Scientist: The target is a bacterial acylphosphatase: MKKTMHCFVSGRVQGVCFRMETCEQAQLFGLTGWVRNLPDGRVEVMASGEETQLKQLRDWLKQGPDLARVLNVEYEELEHQEFDGFTIR

The starting minibinder is: RSRREARRERIRQLLEDMGDFAADLSEERLEELVERGEVAAPSERMARFLRFARRELRRIDRELA

The predicted pose of the binder on its target:
């Protein structure tokens, strides 16, 4: 069953290839959506796909890239939304 | 040109995402490294980055050609 999740990643997460690696993982998992840096230093992710693969992405986000130091991942489920591929914003 | 602008924007985003890892790279240098492909990346992280950048720029070229 397809869902959409909206995630916010806190920590030392900008300037450490977070967006690139999130795109790679999401594409590998067959998810669509986007990832962007926020002005407050967080990384924001919007991802759509099957619940199993969304959980895989959430679990990956808790670790992030090797250079990242993830302190927290907050998320909420939203009504399913359609996206064209998975992109960096 | 629209394609050229899209490529420049994506290159800026990619360099920003690398942060200090790419502090010595210019937009022009990144384009040169992407054109050369995988032959002489200075590190595994750079090779991974160049592979990703190449895919992103090729996608833009196809969509806006």
């Amino acid at each position: 069953m397809k869902k959409t999740m909206h995630c916010f990643v806190s920590g030392r997460v900008q300037g450490v290839c977070f967006r690139m690696e999130t795109c790679e993982q999401a594409q590998l998992f067959g998810l669509t959506g986007w990832v962007r840096n926020l002005p407050d230093g967080r990384v924001e992710v919007m991802a759509s796909g099957e619940e199993t693969q969304l959980k895989q992405l959430r679990d990956w986000l808790k670790q992030g890239p090797d250079l990242a130091r993830v302190l927290n991942v907050e998320y909420e489920e939203l009504e399913h939304q359609e996206f064209d591929g998975f992109t960096i914003r | 040109r629209s394609r050229r602008e899209a490529r420049r924007e994506r290159i800026r985003q990619l360099l920003e995402d690398m942060g200090d890892f790419a502090a010595d790279l210019s937009e022009e240098r990144l384009e040169e490294l992407v054109e050369r492909g995988e032959v002489a990346a200075p590190s595994e992280r750079m090779a991974r980055f160049l592979r990703f950048a190449r895919r992103e720029l090729r996608r833009i070229d196809r969509e806006l050609a």

Colleague: The structures and binding outcomes here are all computed, not measured.

Scientist: How would you characterise the effect of the binder edits E31R and F52R together?

Colleague: Very unfavourable: predicted binding suffers badly. In the parent sequence, F52 on the binder's third helix rests against target M20, C23, E24 and I88, while binder E31, on the second helix, makes no lasting contact. The mutant cannot be placed reliably on the target. A charge probably suits that largely nonpolar patch poorly, though the two edits aren't separated.

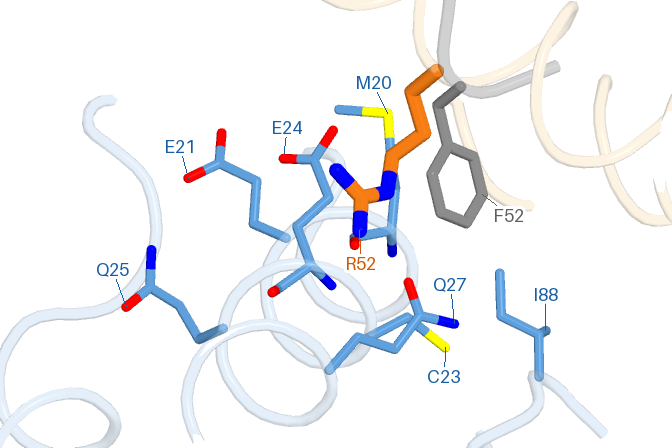
F52R overlaid on the parent's pose near target M20, C23, E24 and I88, with the old side chain gray, the new one orange and target residues blue. Dashes in these pictures mark polar contacts in a single prediction; only those that persist from model to model count as bonds in the text.

Scientist: Is the F52M mutant worth pursuing?

Colleague: No, it is predicted to bind far worse, with no dependable bound position. Methionine is still hydrophobic, but it is flexible and has no ring. That suggests the patch around target M20 and I88 needs phenylalanine's broad, flat shape as well as its greasiness.

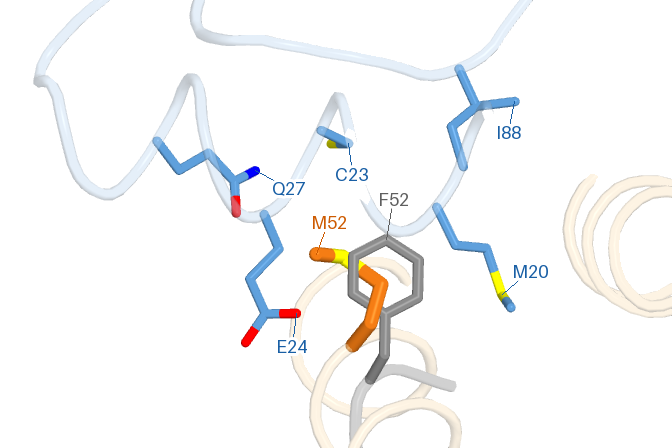
F52M beside target M20, C23, E24 and I88.

Scientist: Does the mutant with L14A, M18S and D20P gain or lose affinity?

Colleague: It loses a great deal of predicted affinity. On the binder's first helix, L14 grazes target I88 and M18 leans on target C17; binder D20, in the following loop, has no regular partner. The mutant's placement is uncertain. Removing nonpolar bulk or stiffening the loop with proline could be responsible.

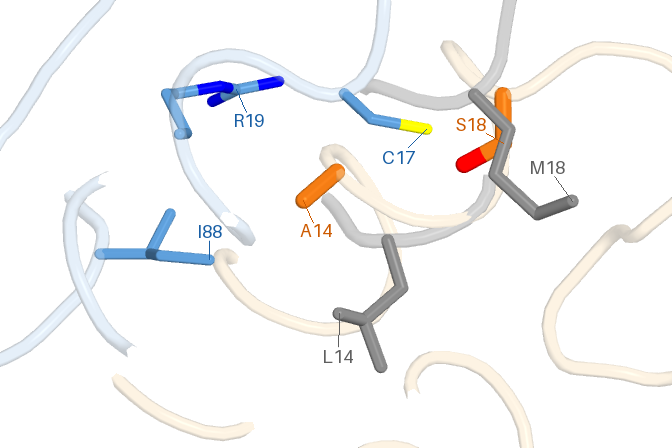
M18S and L14A overlaid on the parent's pose near target C17, R19 and I88.

Scientist: Is binding preserved with G19Y and R45Y?

Colleague: No, modelled binding is sharply reduced. The binder's loop residue G19 brushes target G15, and its third-helix R45 lies against target L67. With both tyrosines, no convincing complex emerges. The loop may lack room for a ring, or the arginine may matter.

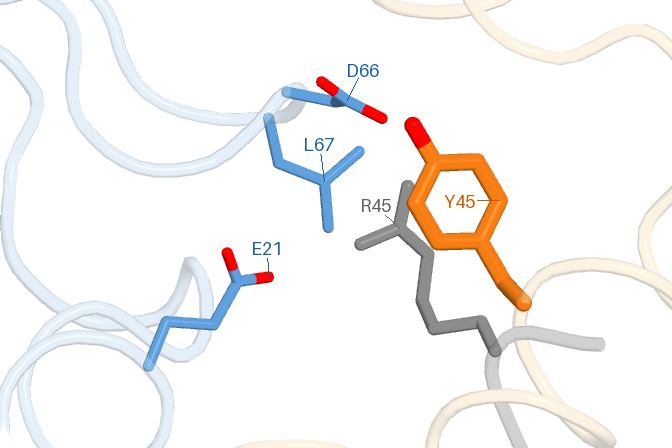
R45Y near target E21, D66 and L67.

Scientist: Do M18F, V34R and F52R together help or hurt?

Colleague: They hurt predicted binding severely. Binder V34, on the second helix, has no stable contact, but the other edits replace side chains that meet target C17 and the M20 patch, and the mutant finds no reliable fit. Losing the binder's F52 ring could be enough, judging by F52M.

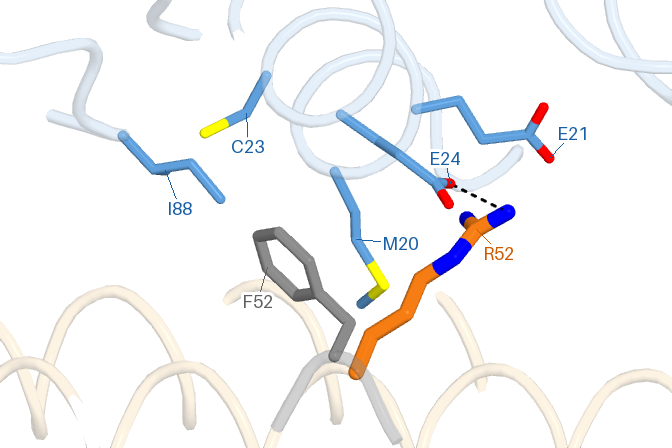
F52R beside target M20, C23, E24 and I88.

Scientist: What is the effect of R48Q, E56M and R59K, all on the third helix?

Colleague: Strongly unfavourable for computed binding. Binder R48 lies across target M20 and forms salt bridges with target E21 and E24, whereas binder E56 and R59 only skim target Q27 and T87, respectively. The mutant's position is unresolved. Neutral glutamine cannot form salt bridges, making it a likely but unproven cause.

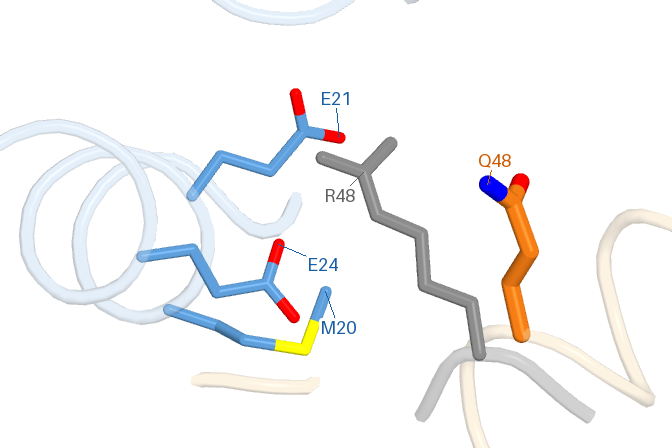
R48Q overlaid on the parent's pose near target M20, E21 and E24.

Scientist: Is D17R worth pursuing?

Colleague: No, it is expected to bind far worse. Binder D17, on the first helix, hydrogen-bonds to the backbone of target F18, R19 and M20 and pairs with R19's charge. Its own backbone bonds to that of target V16 and C17. With arginine, no trustworthy arrangement remains. A small carboxylate can accept hydrogen bonds from backbone amides; a long, positive side chain cannot, and probably also repels target R19.

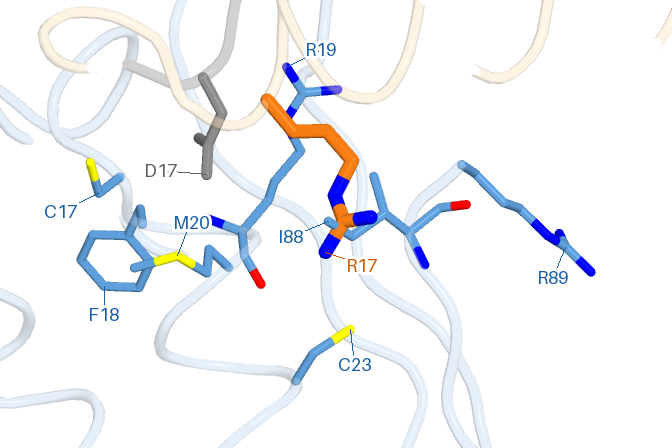
D17R overlaid on the parent's pose near target C17, F18, R19 and M20.

Scientist: Tell me whether M18A gains or loses affinity.

Colleague: It gains predicted affinity and becomes the parent sequence. The binder's methionine presses on target C17, while alanine only lightly meets target G15 and C17. Less bulk may let the neighbouring binder D17 settle against the target backbone. A contact isn't necessarily useful just because it exists.

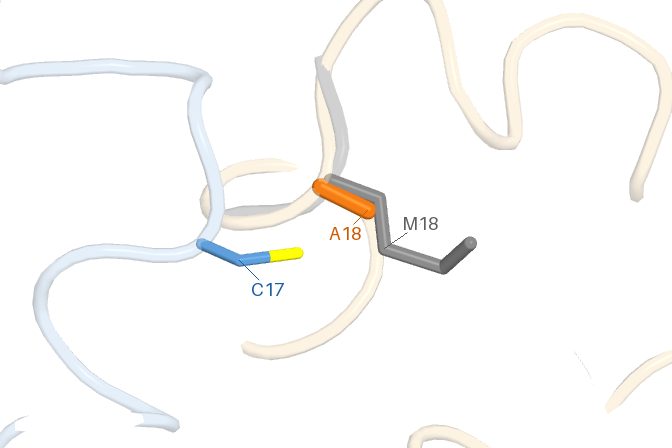
M18A beside target C17.

Scientist: Is binding preserved with E16W?

Colleague: No, it is greatly reduced in the prediction. Binder E16, on the first helix, forms a salt bridge with target R19; tryptophan merely grazes target G15 and R19. The large ring apparently cannot make up for the lost charge pair.

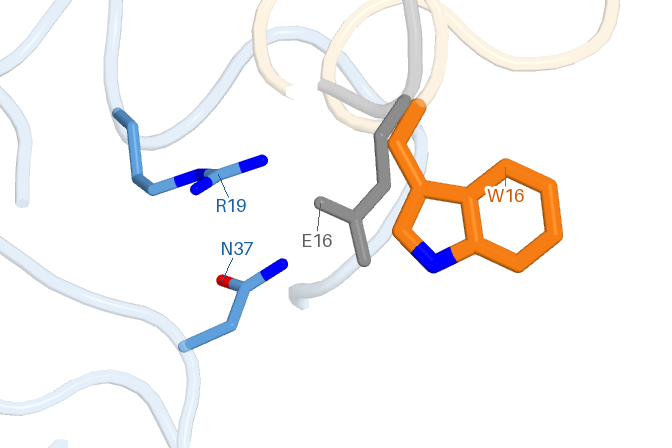
E16W near target R19 and N37.

Scientist: Do Q13I, E16D and E44P help or hurt?

Colleague: They help predicted binding, and all three join the parent sequence. On the binder's first helix, Q13 touches target I88 and hydrogen-bonds with target R19 and R89; I13 gives up those bonds and nestles against I88 and R89. Binder D16 keeps the salt bridge to target R19, while position 44, on the third helix, stays out of steady contact. Binder R59 loses its contact with target T87. Nonpolar packing or the shorter acid could explain the gain, but no edit is isolated.

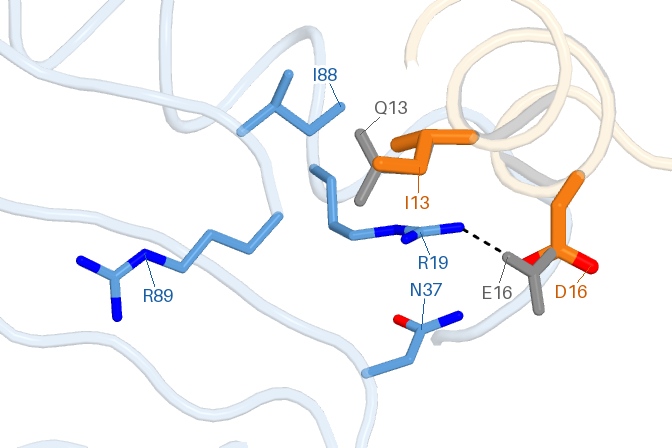
Q13I and E16D near target R19, N37, I88 and R89.

Scientist: How would you characterise S2T?

Colleague: Neutral: predicted binding is about the same, so the parent sequence stays. Neither residue, in the binder's opening loop, has a lasting target contact.

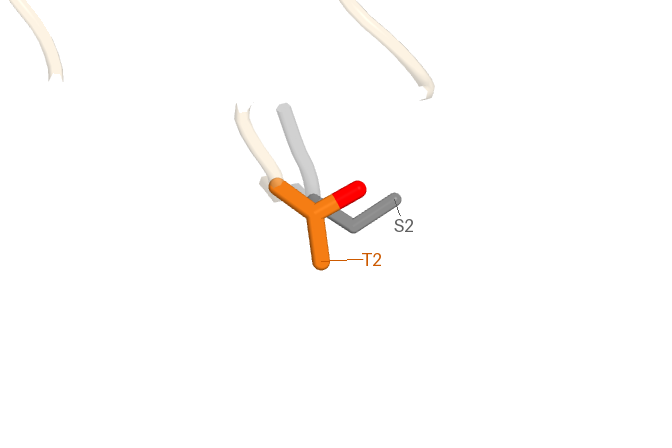
S2T, with no target residue close enough to draw.

Scientist: Is the mutant with A18G and F21L worth pursuing?

Colleague: Not for binding, which is computed to be essentially unchanged, so neither edit is kept. Binder G18 brushes target G15 and C17 as alanine does, and the binder's loop position 21 skims C17 either way. These glancing contacts seem to demand little of a side chain.

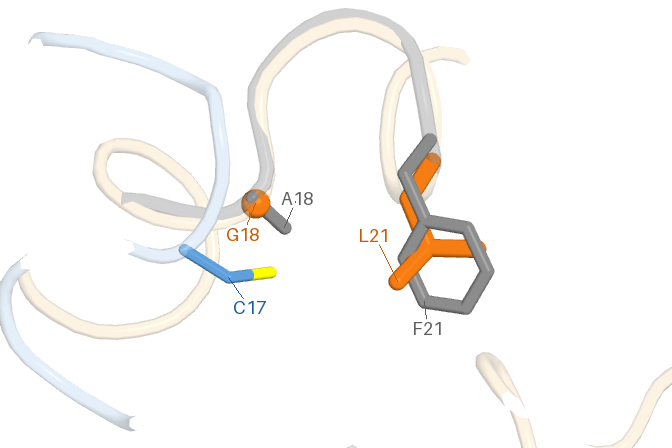
A18G and F21L near target C17.

Scientist: Does combining G19S, F52I and E56M gain or lose affinity?

Colleague: It loses heavily in predicted affinity. In the parent sequence, G19 and E56 just reach target G15 and I88, respectively, while F52 covers the target's M20 patch. The mutant has no well-defined placement. Branched isoleucine may be another poor substitute for the ring, though the other edits could contribute.

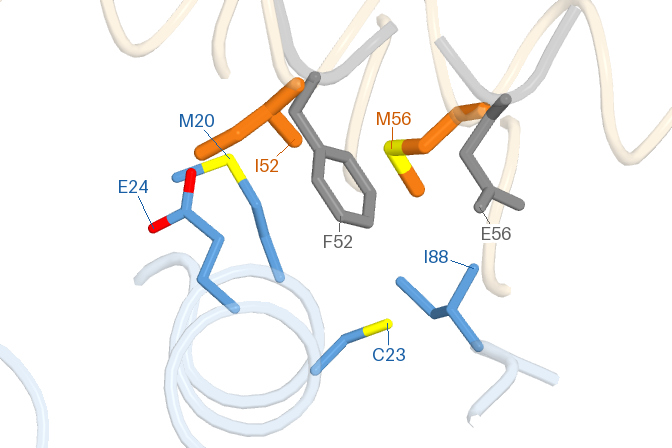
F52I and E56M overlaid on the parent's pose near target M20, C23, E24 and I88.

Scientist: Is binding preserved with I13F and R48H?

Colleague: No, predicted binding falls steeply. Binder I13 sits against target I88 and R89, whereas F13 only grazes target R19 and I88. Binder H48 still touches target E21 but lacks arginine's contact with M20 and its salt bridges to E21 and E24. Binder R10 also loses its hydrogen bond to the backbone of target I88. Histidine is probably too short and too weakly charged, and phenylalanine may fit badly; either could dominate.

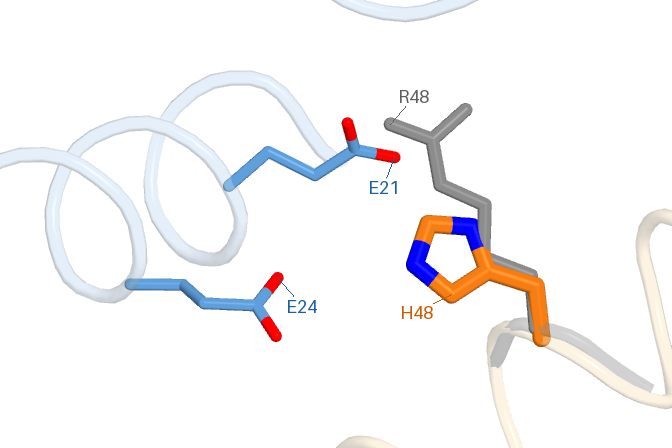
R48H near target E21 and E24, with the parent binder overlaid on the mutant's pose.

Scientist: Do I11L and L64F help or hurt?

Colleague: They help modelled binding, and both enter the parent sequence. These positions, on the binder's first and third helices, have no consistent target contact before or after, so the contacts don't explain the gain.

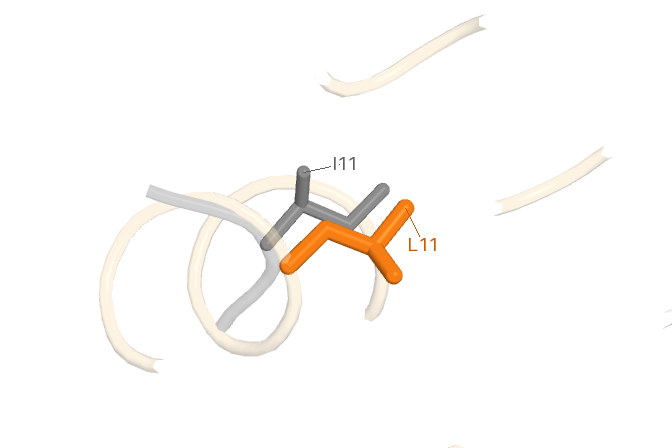
I11L, with no target residue close enough to draw.

Scientist: What is the effect of E27P?

Colleague: Neutral: expected binding hardly changes, and the edit isn't kept. Neither residue engages the target from the binder's second helix. Binder I13 loses its packing against target I88, apparently at little cost.

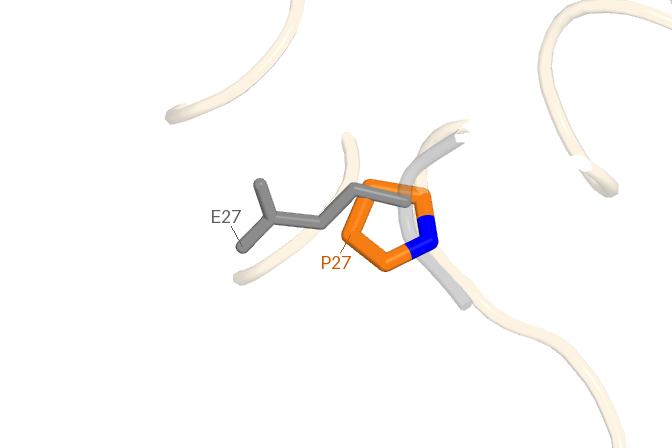
E27P, with no target residue within drawing range.

Scientist: Is R12E worth pursuing?

Colleague: No, it is predicted to bind far worse. Neither side chain at this first-helix position holds a target contact, yet binder R48 loses its packing against target M20. The charge reversal may disturb the binder's helices indirectly, but local contacts don't account for the drop.

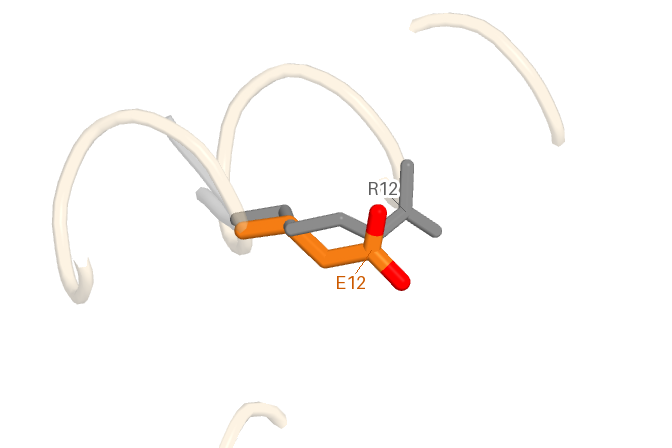
R12E, with no target residue near enough to show.

Scientist: Which design comes out best overall?

Colleague: The one carrying I11L, Q13I, E16D, M18A, E44P and L64F. It is predicted to bind far better than the start, with a confidently modelled interface.

Its sequence is: RSRREARRERLRILLDDAGDFAADLSEERLEELVERGEVAAPSPRMARFLRFARRELRRIDREFA

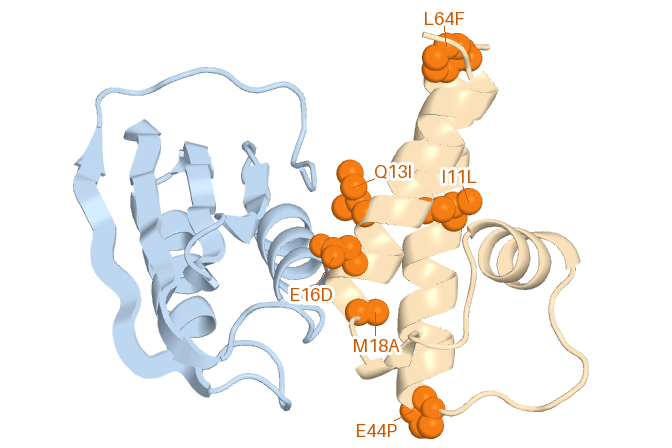
The final complex, with the target pale blue, the binder pale orange and side chains that differ from the start as orange spheres.

Scientist: What does this target want from a binder?

Colleague: The predictions favour a grip from two helices. On the binder's first, they favour aspartate at 17 against the backbone of target F18 to M20, an acid at 16 for target R19, and a small residue at 18. The best design also sets I13 against target I88 and R89, and bonds R10 to the backbone of I88. On the third helix, they favour phenylalanine at 52 over target M20, C23, E24 and I88. Arginines at 48, for target E21 and E24, and at 45, against target L67, also look worth keeping, though that evidence comes from combined edits.

They argue against reversing the charge at binder positions 12 or 17, trading the acid at 16 for a bulky ring, or replacing the ring at 52, even with a hydrophobic side chain such as methionine.